# Side-chain swaps in a minibinder for dTTP/UTP pyrophosphatase

The target is dTTP/UTP pyrophosphatase from Paramagnetospirillum magneticum.

Target sequence: MAVLVLASASPRRLDLLRQIAIMPGLVDPAHVDETPLKGELPVPHARRLAEAKALAVAGRHPGAFVLAADTVVACGRRILPKAEDEATARQCLELLSGRRHRVVGGICLIAPDGRIGRRTVTTSVTFKRLSHAEMAAYAASGEWDGKAGGYAIQGLAARYVRDIQGSYSNIVGLSLFETAQLLDGFGFAP

Starting binder: NKEAEKYRRYIRDGIKEFPEDLRILVEYLRKEGYSEEEIEEYKQLLREYHEEILRDYREILRRLLQ

In silico complex, binder last:
Amino acid sequence: MAVLVLASASPRRLDLLRQIAIMPGLVDPAHVDETPLKGELPVPHARRLAEAKALAVAGRHPGAFVLAADTVVACGRRILPKAEDEATARQCLELLSGRRHRVVGGICLIAPDGRIGRRTVTTSVTFKRLSHAEMAAYAASGEWDGKAGGYAIQGLAARYVRDIQGSYSNIVGLSLFETAQLLDGFGFAP
Amino acid sequence: NKEAEKYRRYIRDGIKEFPEDLRILVEYLRKEGYSEEEIEEYKQLLREYHEEILRDYREILRRLLQ
């Protein structure tokens, strides 16, 4: 029975896999340059990074299944940053307020025999228009820290989400439907 | 109205900028050694995303103008 390596440091992705009774035997985060290429739109970006991460980690785990993912929050053509300070989180909320945006998830699974499975998942999310006070309160909460697009759906921001079209787990960090399909298709047994 | 003007601008700018976005992606993928089949897959994903965004903006614009 081959080991599943999760090529992500995200505790949310680990928790998501646990929800469907999948426990990776190892967590080994990829370290790749995540800078978007000049002019790179969100979908190609997420797909490219998920594959790059999986390939990087697979090279050091022969005989394993390697699962990698990438999550991009996009407002139209614009890739929103991962928020690492309050000012960035505030800028993200200003862009998302009163708008539909997209969460794009890239998924890459590499099997022990070298087969590569790829999925790209786009989920639409609509925020209510946020007041200045609501933006300030969310920024003060710190829940944005380390989150693409400056928010976490599993928390205080849930009250601002008016509508979701697509996969909720993709917004959290990993589409469980697409991940399960890949694992099943490649013969992974938990 | 101001809101409708915003979405008209988003549509216009998106259409104008898309050919350059596509060219830059293709050039990068070729430089990195991606196969033509892989490049075509990326191009199709980009086209699909572009069309989805335009559809969204057009729907919003229609609602604002009714």
């Amino acid at each position: 029975m081959a080991v599943l390596v999760l090529a992500s440091a995200s505790p949310r992705r680990l928790d998501l896999l646990r929800q469907i009774a999948i426990m990776p035997g190892l967590v080994d985060p990829a370290h790749v340059d995540e800078t978007p290429l000049k002019g790179e739109l969100p979908v190609p970006h997420a797909r490219r990074l998920a594959e790059a991460k999986a390939l990087a980690v697979a090279g050091r785990h022969p005989g394993a299944f390697v699962l990698a993912a990438d999550t991009v929050v996009a407002c139209g053509r614009r890739i929103l940053p991962k928020a690492e300070d309050e000012a960035t989180a505030r800028q993200c909320l200003e862009l998302l307020s009163g708008r539909r945006h997209r969460v794009v998830g890239g998924i890459c699974l590499i099997a022990p025999d070298g087969r590569i499975g790829r999925r790209t998942v786009t989920t639409s999310v609509t925020f209510k228009r946020l007041s200045h006070a609501e933006m300030a309160a969310y920024a003060a909460s710190g829940e944005w820290d380390g989150k693409a697009g400056g928010y976490a759906i599993q928390g205080l921001a849930a009250r601002y989400v008016r509508d979701i079209q697509g996969s909720y787990s993709n917004i959290v960090g990993l589409s469980l439907f697409e991940t399960a399909q890949l694992l099943d298709g490649f013969g992974f047994a938990p | 109205n101001k809101e409708a003007e915003k979405y008209r601008r988003y549509i216009r700018d998106g259409i104008k900028e898309f050919p350059e976005d596509l060219r830059i992606l293709v050039e990068y993928l070729r430089k990195e050694g991606y196969s033509e089949e892989e490049i075509e897959e990326y191009k199709q994903l980009l086209r699909e995303y572009h069309e989805e965004i335009l559809r969204d903006y057009r729907e919003i614009l229609r609602r604002l103008l009714q």

Every structure and effect described here is a computational prediction, not a measurement.

## The second helix and the target's charged residues

Would the binder swaps L46I and D56Q together be a gain or a loss for modelled binding? A large predicted loss. In the starting design, L46 rests against target L41 and P44, while D56 forms salt bridges with target R100 and R102. This candidate cannot be placed reliably, and either swap could be responsible.

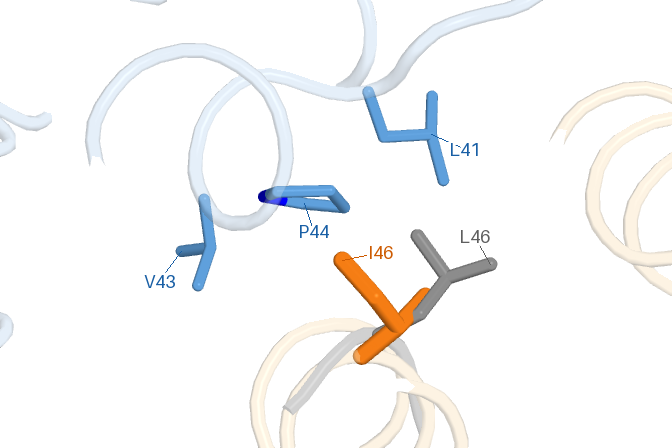
L46I overlaid on the earlier pose, with the old side chain gray, the new one orange, and target L41, V43 and P44 blue. These views use one predicted model apiece and draw its polar contacts as dashes; the description keeps to bonds found in a majority of the models.

Is the D56E candidate predicted to gain or lose affinity? It is expected to gain a great deal, and it becomes the working design. Both acids pair with target R100 and R102, but the longer glutamate may reach them more comfortably. Binder H50 also gains a hydrogen bond to target R77, although the first helix loses some packing.

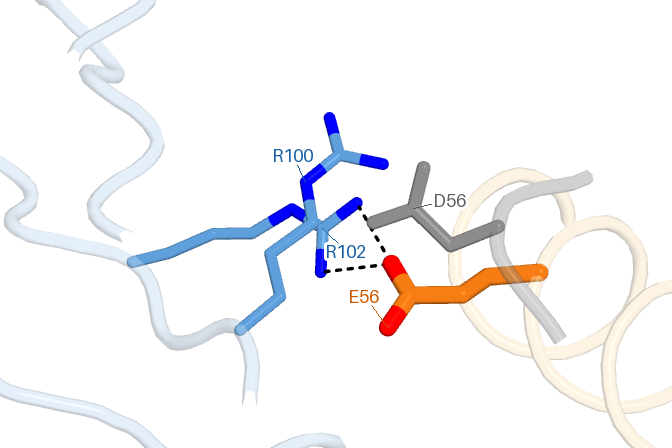
D56E beside target R100 and R102.

Is the binder worse after E38N? No, it is predicted to bind better, and the swap carries forward. Binder E38 paired with target R118 but sat near the like charge of target E51. Neutral asparagine hydrogen-bonds to target R47 and E51, probably replacing a repulsion with useful contacts.

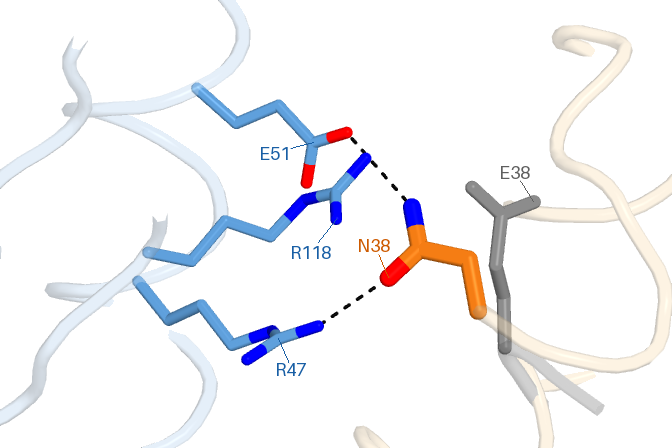
E38N among target R47, E51 and R118.

## Where both helices meet the target

True or false: the candidate with L25F and L46K is expected to bind less tightly than the working design? True, it is predicted to bind far less tightly, with no dependable pose. Binder L25 only grazed the target, while L46 lay against target L41 and P44. Extra bulk or a charge beside that nonpolar patch could be the cause.

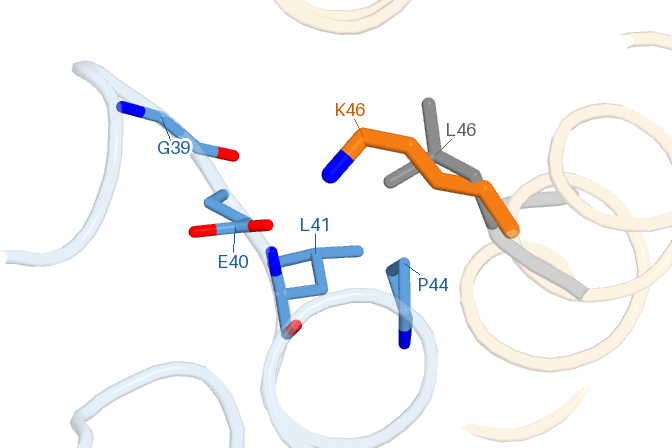
L46K overlaid on the earlier pose, near target G39, E40, L41 and P44.

Would you keep or drop the candidate with D21E and E52N? Drop it; predicted binding suffers badly, and its placement is uncertain. Binder D21 paired with target R77, and binder E52 with target R102. Lengthening one acid and neutralizing the other may disturb either bridge.

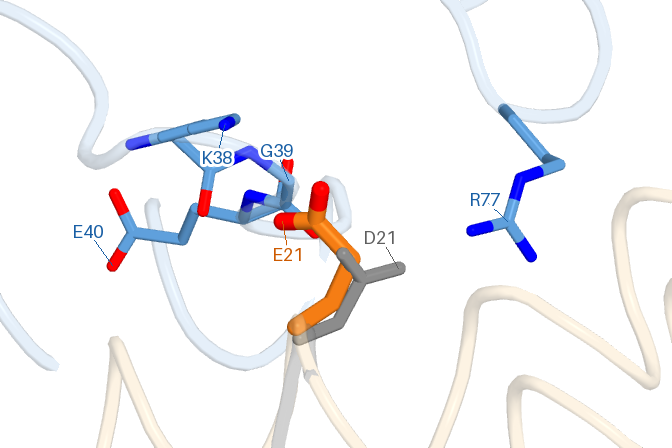
D21E overlaid on the earlier pose, near target K38, G39, E40 and R77.

Would L45F be a gain or a loss? A large computed loss. Phenylalanine touches target V43 and R47 as leucine did, but binder N38 loses its hydrogen bond to that arginine. The ring may fit this spot poorly.

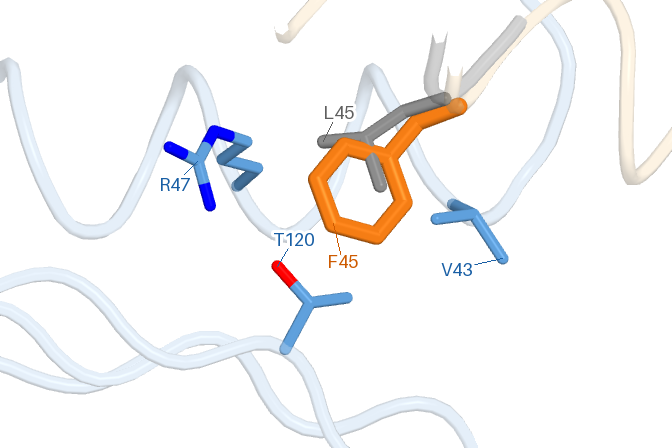
L45F beside target V43, R47 and T120.

Is I24W predicted to raise or lower affinity? It is expected to lower it. On the first helix, isoleucine leaned on target K38, whereas tryptophan meets target L37. Binder H50 loses its bond to target R77, suggesting that the added bulk disturbs the fit elsewhere.

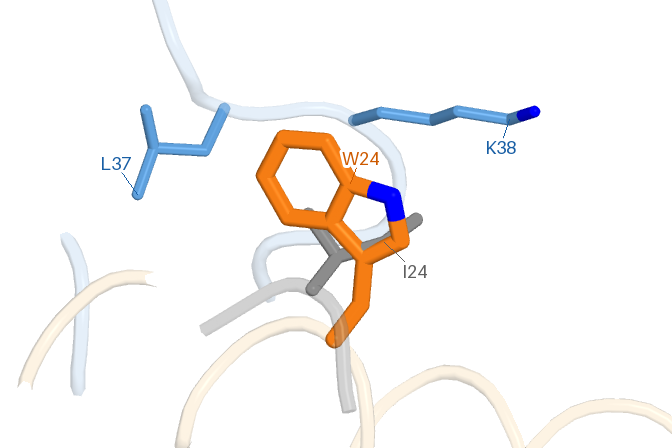
I24W beside target L37 and K38.

Is the binder worse after D21Q and Y28L? Yes, it is expected to bind much worse, and no reliable pose emerges. One swap removes the charge that paired with target R77; the other removes a ring lying against target L37 and R48. Their effects cannot be separated.

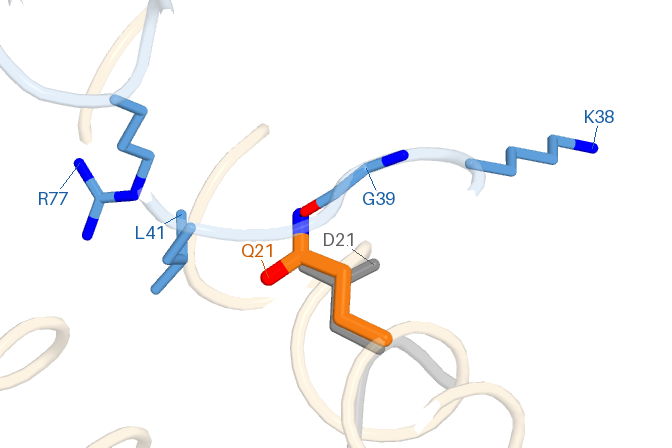
D21Q with target K38, G39, L41 and R77.

True or false: G14M weakens modelled binding? True, according to the prediction. This first-helix glycine hardly reached target R77, and methionine now lies against it. That arginine gains a salt bridge with binder E17 but loses its bond to binder H50, perhaps an unfavorable exchange.

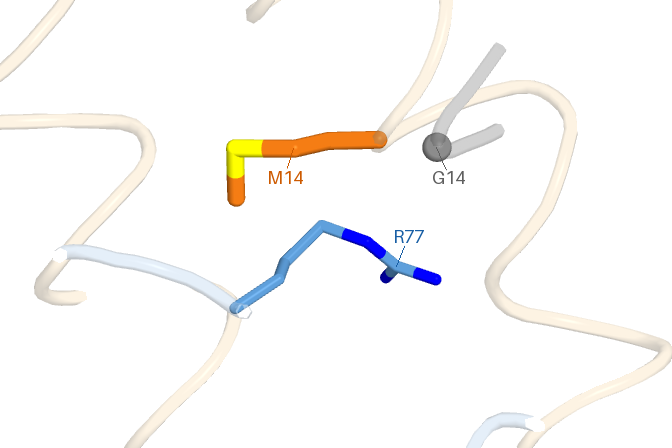
G14M beside target R77.

## Around the target helix bearing R47

Would you keep or drop L45H? Drop it; modelled binding falls steeply. Histidine retains leucine's contacts with target V43 and R47, adds target T120, and hydrogen-bonds to the arginine. Yet binder N38 loses its own bond to target R47, as with phenylalanine, so a ring here may disrupt its neighbors.

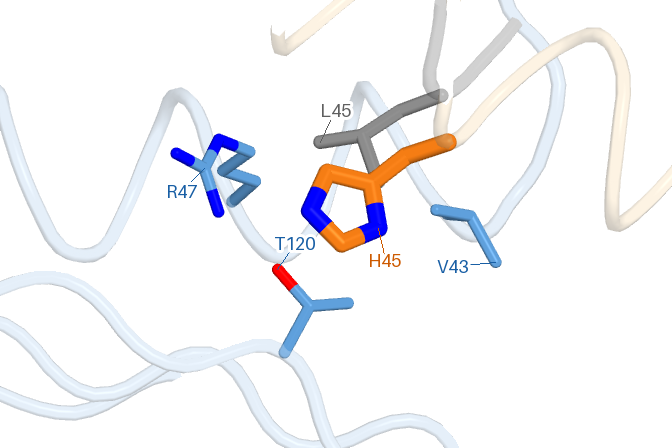
L45H among target V43, R47 and T120.

Would I24L with Y42A be a gain or a loss? A large predicted loss, with a shifted pose. Binder residue 24 lets go of target K38. Binder Y42 nestled against target P44, R47 and R48 and hydrogen-bonded to target E51 and the backbone; alanine retains only packing against target R47.

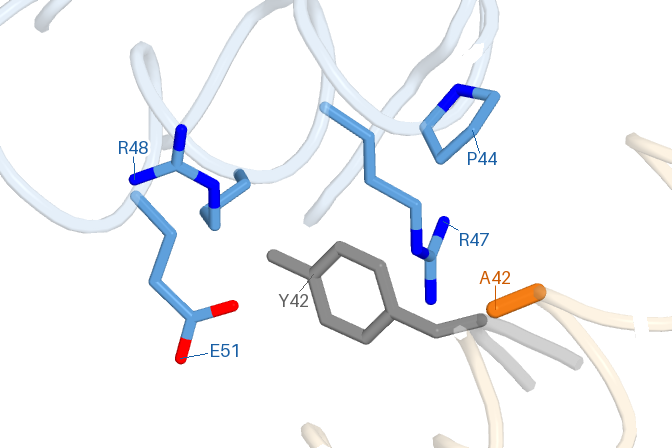
Y42A, from the paired swap, with target P44, R47, R48 and E51.

Is the candidate with L45K and E56K expected to gain or lose affinity? It is predicted to lose heavily, and it finds no convincing pose. Lysines replace a leucine beside target V43 and R47 and an acid paired with target R100 and R102. Charge repulsion is plausible at either site.

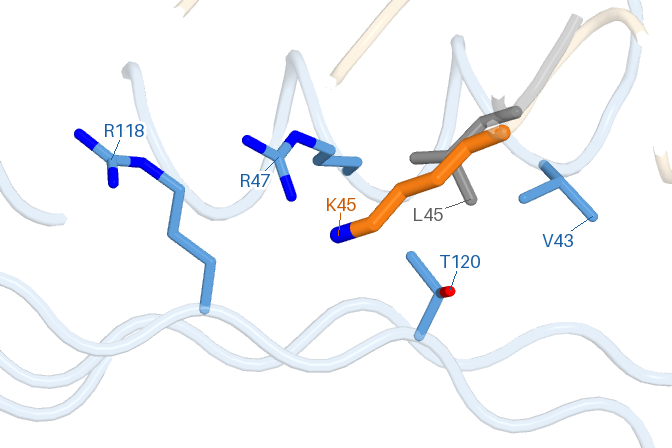
L45K overlaid on the earlier pose, near target V43, R47, R118 and T120.

Is the binder worse after Y42A alone? Yes, it is predicted to bind far worse. Alanine only brushes target R47, and binder N38 loses its bond to target E51. Removing tyrosine's packing and hydrogen bonds appears damaging even without I24L.

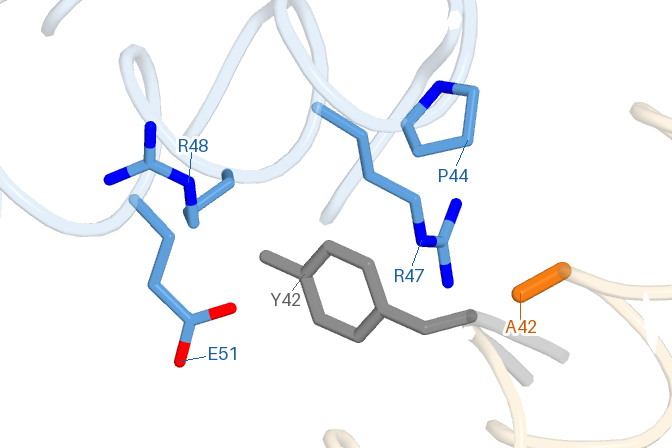
Y42A with target P44, R47, R48 and E51.

True or false: L45I is predicted to loosen binding? False; computed binding is roughly equal, and the working design retains leucine. Isoleucine preserves the contacts with target V43 and R47 and adds target P44. A branched, nonpolar side chain of this size seems to suffice.

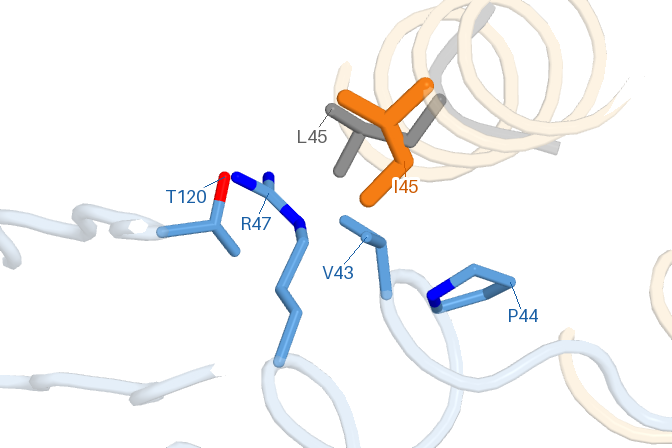
L45I among target V43, P44, R47 and T120.

## Along the binder's helical face

Would you keep or drop E17P? Drop it; expected binding suffers greatly, leaving no trustworthy pose. Binder E17 had only a glancing contact with target R77, which explains little. Proline lacks a backbone amide hydrogen and probably disrupts the first helix.

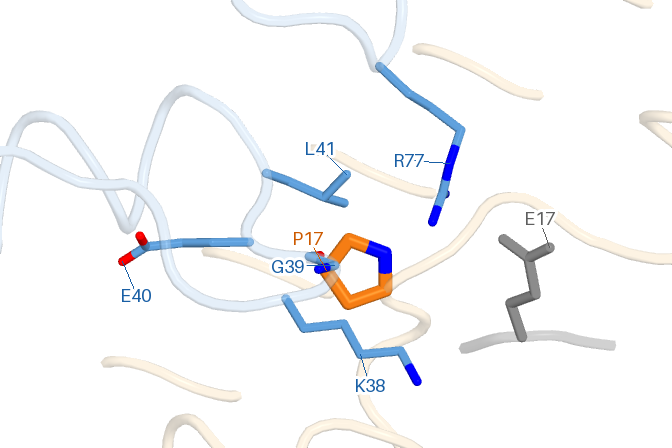
E17P overlaid on the earlier pose, near target K38, G39, E40, L41 and R77.

Would E41A with L46A be a gain or a loss? A predicted gain, and both join the working design. Binder residue 41 gives up its salt bridge with target R47, and residue 46 most of its contact with target L41 and P44. Binder F18 now settles against target L41. Smaller side chains may allow better seating, but neither swap can be credited alone.

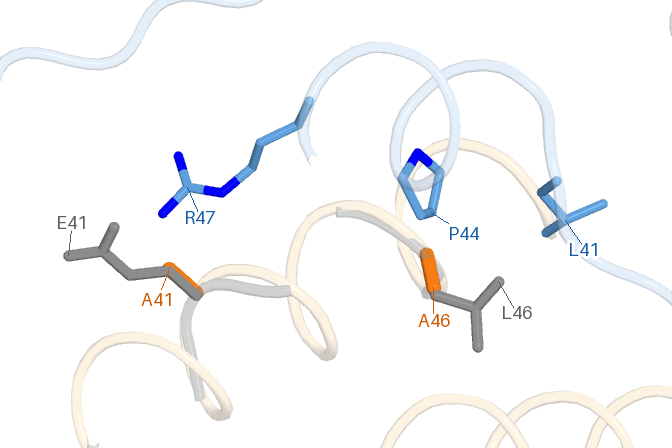
L46A and E41A with target L41, P44 and R47.

Is the E56H candidate predicted to gain or lose affinity? It is expected to lose a great deal, with no reliable placement. Binder E56 bridged target R100 and R102, a role that mostly uncharged histidine presumably cannot fill.

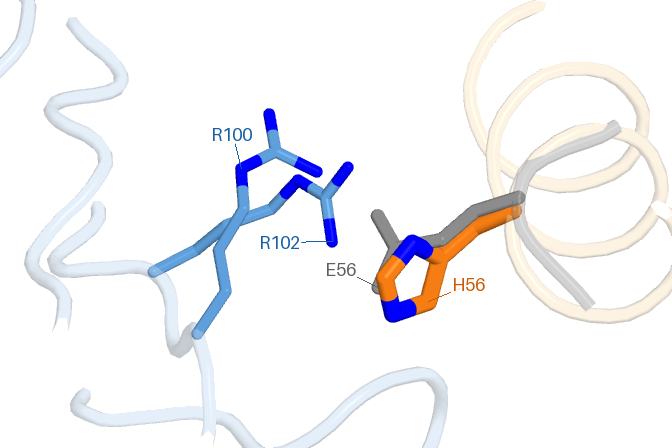
E56H overlaid on the earlier pose, beside target R100 and R102.

## The whole interface

The best design carries E38N, E41A, L46A and D56E, and is predicted to bind far better than the start.

Its sequence: NKEAEKYRRYIRDGIKEFPEDLRILVEYLRKEGYSEENIEAYKQLAREYHEEILREYREILRRLLQ

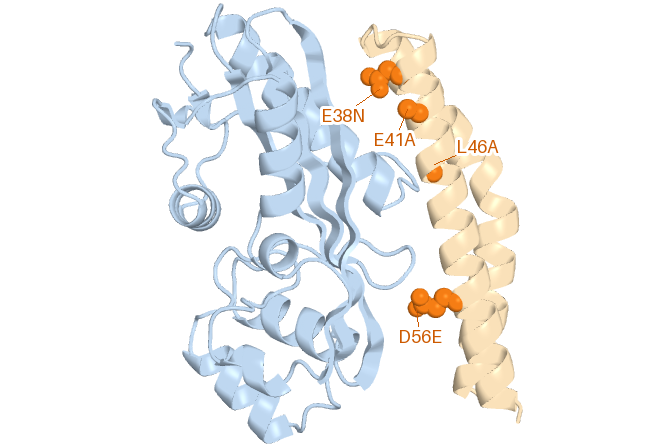
The final complex, with the target pale blue, the binder pale orange, and side chains that differ from the start as orange spheres.

The predictions favor acids facing the target's basic loop and strand residues: glutamate at binder position 56 for target R100 and R102, and possibly binder E52 and D21, neither tested alone. Near target E51, they prefer neutral asparagine to glutamate at binder position 38.

Against the target helix, they favor tyrosine at binder position 42 and leucine or isoleucine at 45, with alanines at 41 and 46 as a pair. Binder F18, I24 and Y28 pack along the adjoining target loop. Binder Y49, H50, I53 and Y57 meet target G76 and R77, though no swap tested them.

The predictions argue against rings at binder position 45, tryptophan at 24, methionine at 14, proline at 17, trimming 42 to alanine, and giving up the negative charge at 56.